The target is a nucleotidyltransferase family protein from Zobellella.

Target sequence: MIEWSLSERELVLSLLRRHLPPEIRVSVFGSRTKAGKSRPYSDLDLLLTGPDKIPRALLFQLEEAFEQSTLPYRVDIVDAHRISPSFLAAILEDGTELDWRATA

Starting nanobody, numbered sequentially along the chain: QVQLVESGGGLVQPGGSLRLSCAASGFDLSDYDVNWYRQVPGQGLEWVTSIESDGDTYYADSVKGRFTVSRDNPKSTVSLQMNSLKPEDTGVYYCMAFQYPREPDKHWGQGTQVTVSS

Predicted structure:
């Protein structure tokens, strides 16, 4: 279970739907996926997985959208195709996939 | 002074070709990603293509197979070859350079008009 409020969840999902092509999968990882491990303002860590590398222009546009939003914490975005295989494996062990294309 | 300047726009018939250029001065383009956007009336600013500092290229679905982006780092230029142009490609084309993820600073050109009309 991801540690965020309902309003935070809806905001994140709305920004993902606005900015991402539908073929990209999104997972949350890091402290917000582990019970009792996050602080109220801990970063939200997202892993994005497309068929190939995601253009950095798109990653930057999404990061700007989060930064300009009312979210009270930073969102760190990681492209599965731009990190080492060992780091990716570590993320996938503890990550939680979002069904971000579904309307709430 | 840091500048990007676009050139090569003009009027062309459907099916025609244009080659846009984006020239940088006052900074070293080789460490930058360079992106082309277009402002299409009624749709706002649309991403068209990117060429990243390592040379990898990416294209919007609407232009794949018709447009080719390339870079010439010694000349501090990026070129956009546009073939098989359609009326919906009409717009003001901007280049933008940035360093991902370190610097939020974006360098924008002033734009060049592309008009595809019979």

The structures and binding effects below come from a prediction model, so they are plausible estimates rather than measurements.

## S53T/K106S

The binder's S53, in CDR2, hydrogen-bonds to target R56, while K106, in CDR3, rests against target F60 and forms a salt bridge with E64. The pair of mutations is predicted to boost binding, and this variant becomes the current lead.

T53 keeps the hydrogen bond, and S106 makes no lasting contact. Binder R102 now meets target F60, while binder Y100 leaves it and Y58 loses a hydrogen bond to target R82. These shifts do not clearly explain the gain.

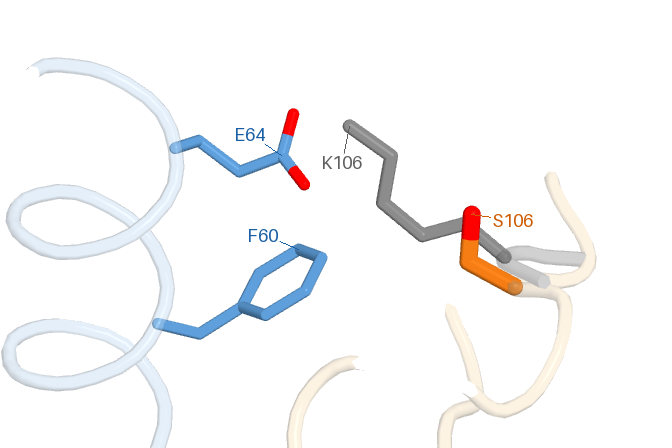
K106S near target F60 and E64, with the old side chain gray, the new one orange and target residues blue. Throughout, dashed lines are the polar contacts of just the one model drawn; some don't hold up in repeat predictions, and the text doesn't count them.

## D33W/N35I/Y58Q

In CDR1, D33 pairs with target R56 and N35 grazes target A57; in CDR2, Y58 lies against target P55. The modelled interaction gets much weaker, and the lead stays.

The variant has no reliable pose. Losing both a salt bridge and an aromatic contact could be responsible, but the mutations cannot be separated.

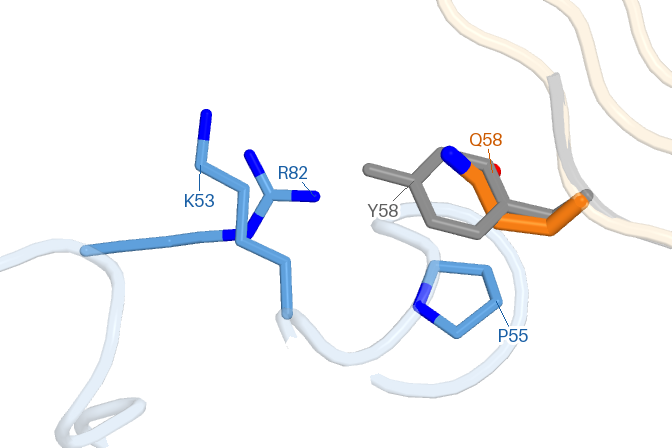
Y58Q overlaid on the lead's pose, with target K53, P55 and R82.

## D33E/Y100W

Binder D33 forms a salt bridge with target R56. Y100, in CDR3, packs against target R56 and L59 and hydrogen-bonds to E63. Mutating both is predicted to diminish binding sharply, so neither change is kept.

No convincing complex emerges. Glutamate keeps the charge and tryptophan stays aromatic, but both are larger and may fit poorly around R56.

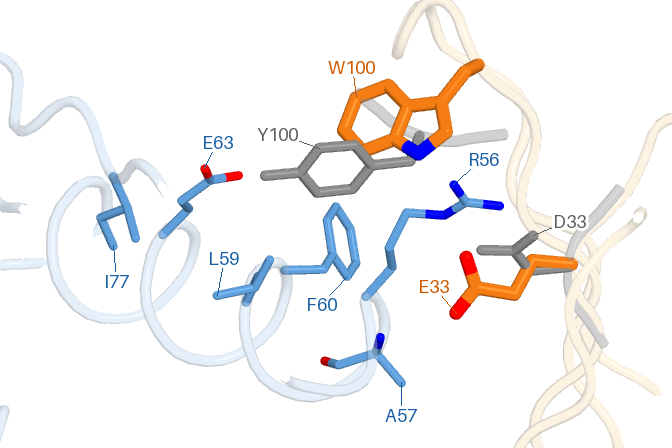
D33E/Y100W overlaid on the lead's pose, around target R56, L59, F60 and E63.

## R102Q

Binder R102, in CDR3, touches target F60 and forms a salt bridge with E67. Predicted binding is essentially unchanged, and arginine stays.

Q102 has no consistent contact, while binder Y100 returns to target F60. The salt bridge seems dispensable, or the regained packing offsets its loss.

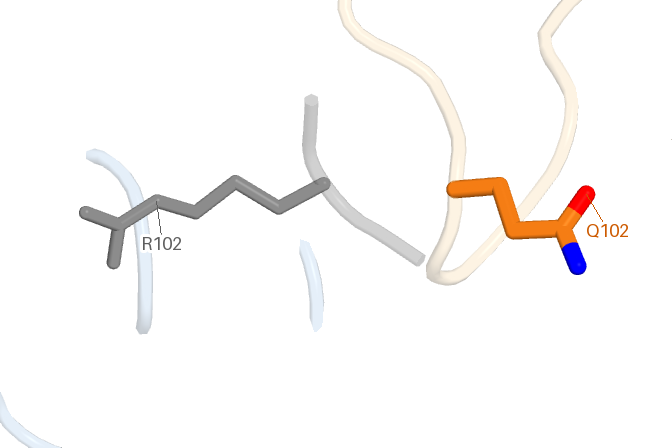
R102Q, with the lead overlaid on the variant's pose and no target residue close enough to draw.

## D56H/F98R

CDR2's D56 pairs with target K53, and CDR3's F98 packs against target R56, A57 and F60. The modelled interaction becomes far weaker, and the variant is dropped.

Its placement is uncertain. Arginine would put a positive charge on a partly hydrophobic patch beside target R56, a plausible problem, though D56H may contribute.

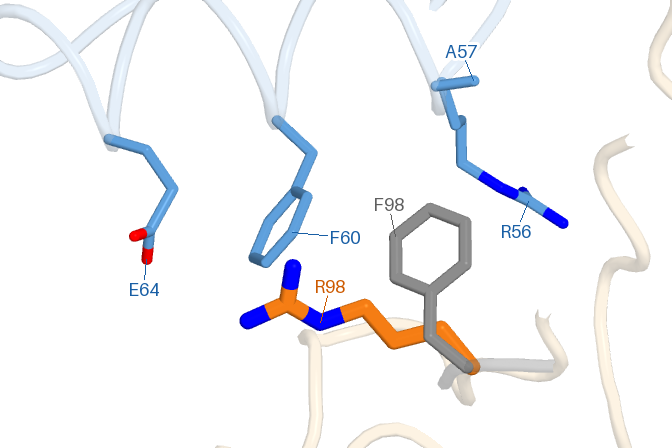
F98R overlaid on the lead's pose, with target R56, A57, F60 and E64.

## S50H/D54K/D56I

Within CDR2, S50 brushes target A57, D54 brushes target K53, and D56 forms a salt bridge with that lysine. Together the mutations are predicted to diminish binding greatly, leaving the lead in place.

The model cannot settle on a pose. Removing two acids and adding a lysine near target K53 may cause repulsion, and histidine may crowd A57.

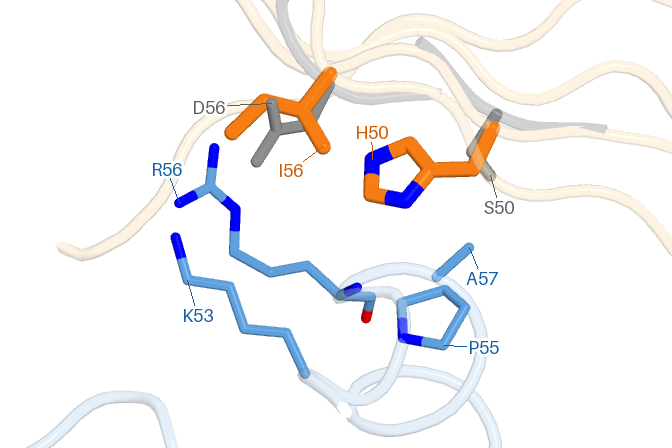
S50H and D56I overlaid on the lead's pose, with target K53, P55, R56 and A57.

## N35K/E52Y/Y58F

Binder N35 just reaches target A57, and Y58 rests on target P55. E52, in CDR2, forms salt bridges with target R56 and R82, packs against R56 and hydrogen-bonds to its backbone. The modelled interaction gets much weaker, and the lead is retained.

No dependable pose remains. Losing E52's network is a likely cause, although the added lysine could also hurt. The effect of Y58F cannot be read from this combination.

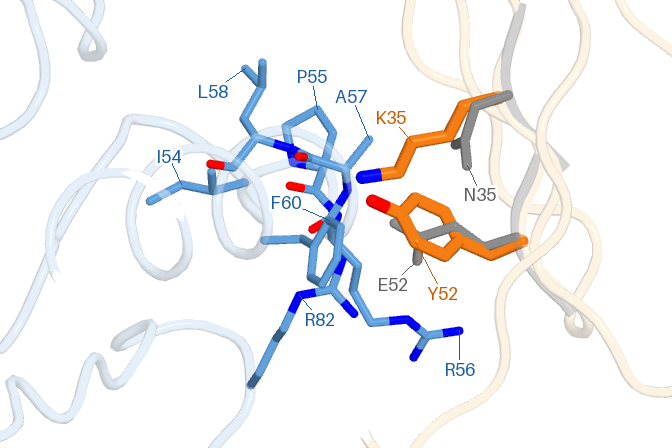
E52Y and N35K overlaid on the lead's pose, near target R56, A57 and R82.

## F98L

The ring of binder F98 contacts target R56, A57 and F60. Leucine here is predicted to boost binding, making this variant the current lead.

L98 keeps the contacts with A57 and F60. Framework Y37 now packs against and hydrogen-bonds to target Q61, and binder Y100 regains target F60, while R102 leaves target F60 and E67. A smaller hydrophobic side chain probably lets its neighbors settle closer to the helix.

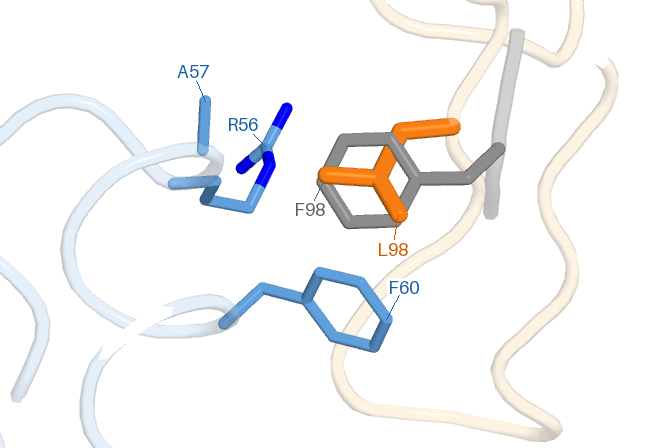
F98L with target R56, A57 and F60.

## D28T/R102Y

Neither D28, in CDR1, nor binder R102 has a persistent target contact in the current lead. The modelled interaction stays about as strong, and the mutations are not adopted.

T28 and Y102 also remain unengaged, which probably explains the neutral result.

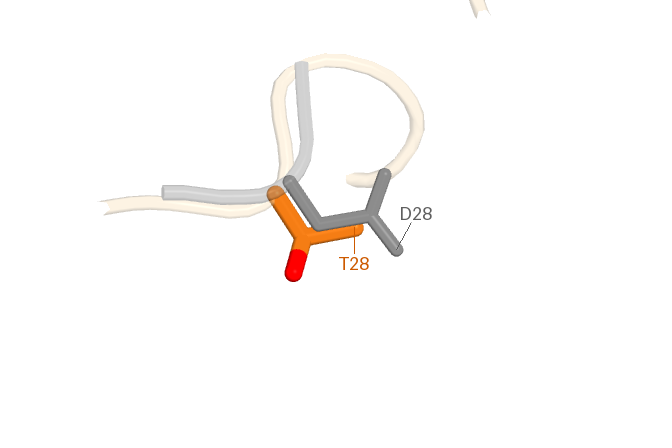
D28T, with no target residue close enough to draw.

## T57I

T57 lies in CDR2 without consistently touching the target. Isoleucine makes little difference to predicted binding, so threonine stays.

I57 finds no partner either, so its extra hydrophobic surface apparently goes unused.

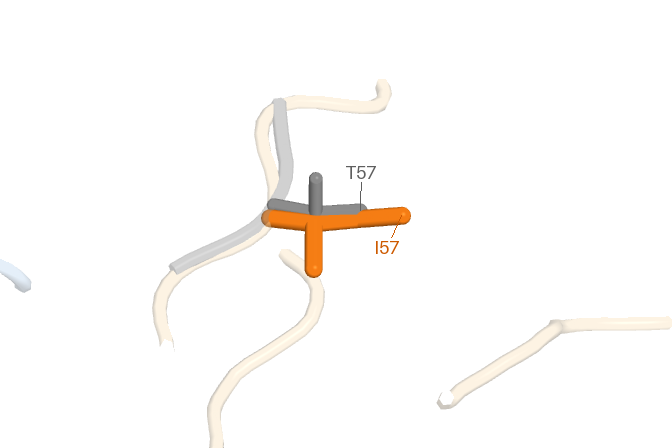
T57I, with no target residue close enough to draw.

## P101D

P101, in CDR3, makes only glancing contact with target R56. The mutation is predicted to diminish binding and is not carried forward.

Despite the nearby arginine, D101 forms no stable salt bridge or other contact. The contacts do not explain the loss; a charge may simply suit this part of the loop poorly.

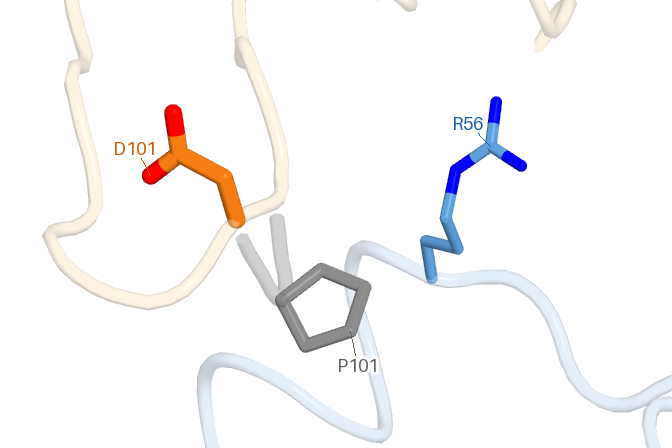
P101D beside target R56.

## D33E/E52I

Binder D33 and E52 both pair with target R56, and E52 also engages its backbone and target R82. The modelled interaction gets far weaker, so the lead stands.

The binder has no well-defined placement. Isoleucine cannot make E52's polar bonds, and the longer E33 may misalign the remaining charge.

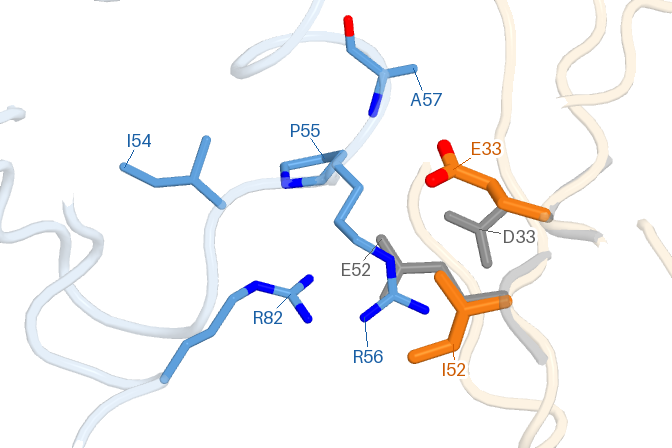
D33E/E52I overlaid on the lead's pose, near target R56 and R82.

## L98F/Y100G

Binder L98 touches target A57 and F60. Y100 spreads across target R56, L59, F60 and E63, hydrogen-bonding to the last. This variant is predicted to diminish binding severely and is discarded.

G100 holds no contact, and F98 reaches only F60. Binder Y37 loses target Q61, and T53 loses its bond to target R56. Restoring phenylalanine presumably undoes the earlier gain, and removing the tyrosine's broad contact probably adds to the damage.

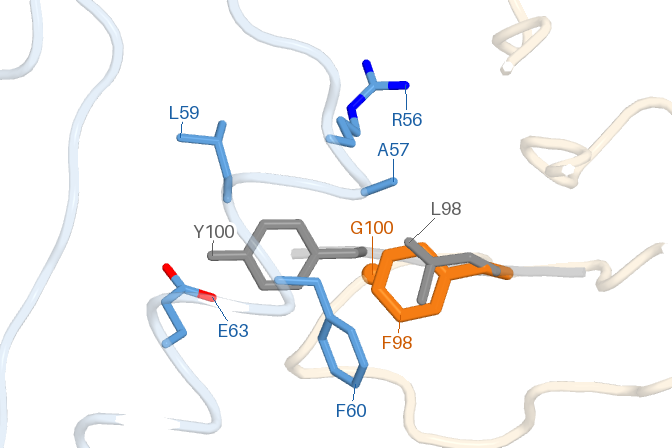
L98F/Y100G with target R56, A57, L59, F60 and E63.

## R102Y

Binder R102, mutated alone here, has no regular partner in the current lead. Predicted binding holds roughly level, and the lead is unchanged.

Y102 makes no lasting contact, and binder L98 slips off target A57 at no evident cost. Position 102 appears tolerant.

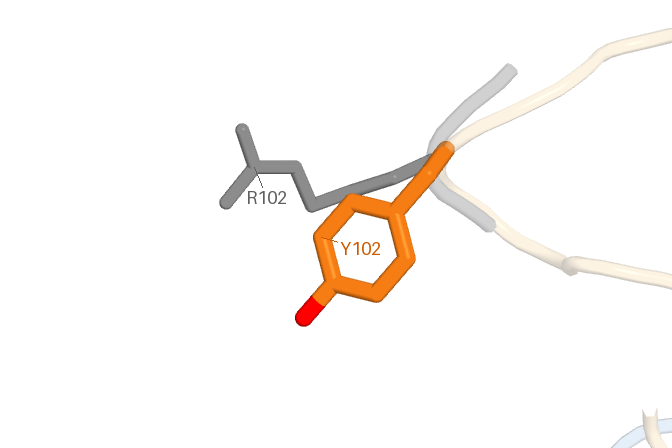
R102Y, with no target residue close enough to draw.

## Y58E

Binder Y58 lies against target K53 and P55. With glutamate, the modelled interaction is much weaker, and tyrosine is retained.

No trustworthy pose is found. An acid might seem a match for K53, but the result suggests that this site needs a ring to cover the proline and the lysine's hydrocarbon stem.

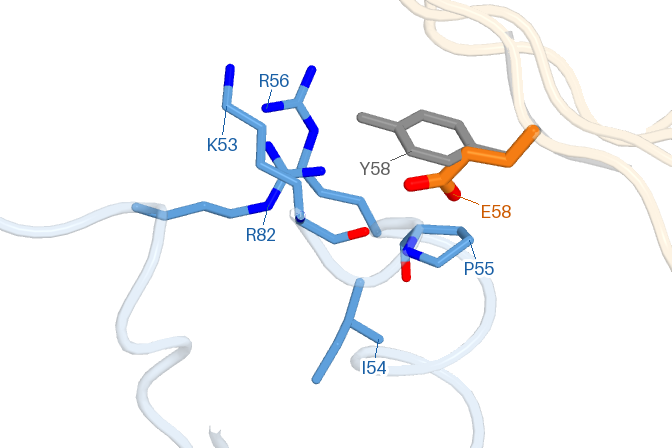
Y58E overlaid on the lead's pose, near target K53, P55 and R82.

## E52W

Binder E52 bridges target R56 and R82 and hydrogen-bonds to the R56 backbone. This single mutation is predicted to diminish binding drastically, so glutamate stays.

The pose again becomes unreliable. Tryptophan, like tyrosine and isoleucine before it, lacks the negative charge that the two arginines appear to require, and its bulk may also interfere.

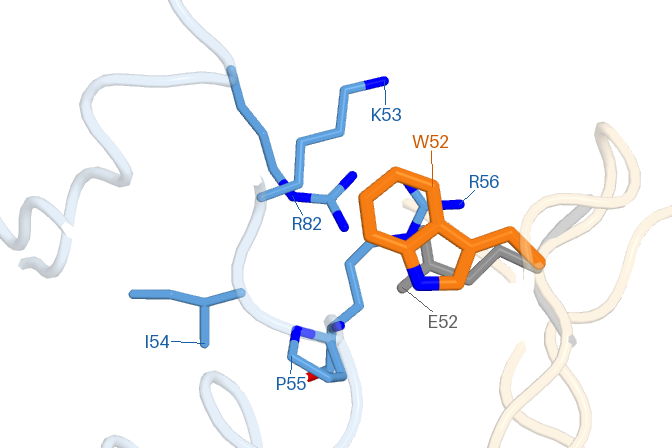
E52W overlaid on the lead's pose, near target R56 and R82.

## D56Y/Y58F/P101L

Binder D56 forms a salt bridge with target K53, Y58 rests on target K53 and P55, and P101 skims target R56. The modelled interaction gets stronger, and this variant becomes the current lead.

Y56 packs against K53, F58 covers target K53, I54 and P55, and L101 has no lasting contact. Binder P104 gains target F60, R102 packs against target R74 despite their like charges, and L98 leaves target A57. Broader aromatic packing may outweigh the lost salt bridge, though no single mutation can be credited.

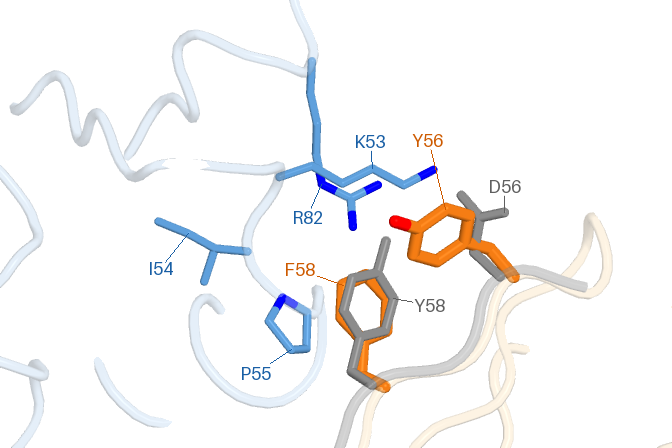
D56Y and Y58F with target K53, I54, P55 and R82.

## Final design and target preferences

The best design overall carries S53T/D56Y/Y58F/F98L/P101L/K106S. It has a confidently modelled interface and is predicted to bind far more strongly than the starting nanobody.

Final sequence: QVQLVESGGGLVQPGGSLRLSCAASGFDLSDYDVNWYRQVPGQGLEWVTSIETDGYTFYADSVKGRFTVSRDNPKSTVSLQMNSLKPEDTGVYYCMALQYLREPDSHWGQGTQVTVSS

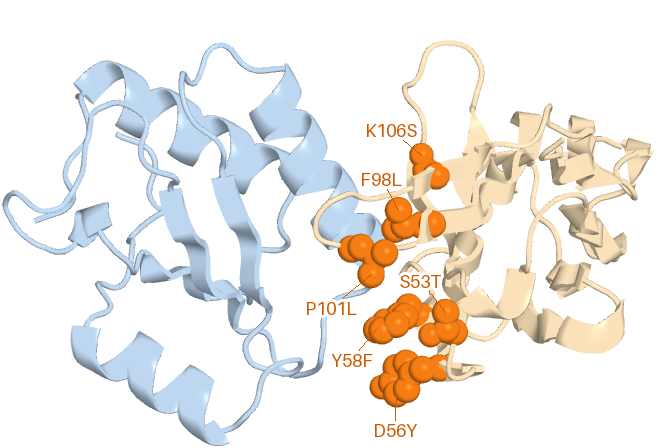
The final complex, with the target pale blue, the binder pale orange and mutated side chains as orange spheres.

The predictions favor acids around target R56: binder E52, which also reaches target R82, and D33, supported by a hydrogen bond from T53. The evidence is firmest for E52, since D33 is only ever mutated in combination.

Along the target loop from K53 to P55, they favor an aromatic ring at binder position 58, with framework W47 also covering P55. Position 56 can be aromatic too, while binder D54 supplies a salt bridge to K53.

On the target helix, F60 gathers nonpolar contacts from binder M96, L98, Y100 and P104. Leucine is preferred to phenylalanine at 98, and the tyrosines at 100 and 37 add hydrogen bonds to target E63 and Q61.

The predictions argue against replacing binder E52 with a bulky neutral residue or putting an acid at 58 or 101. Combined variants also caution against changing D33 or Y100, or adding positive charge at 35, 54 or 98. The substitutions tried at 28, 57 and 102 make little predicted difference.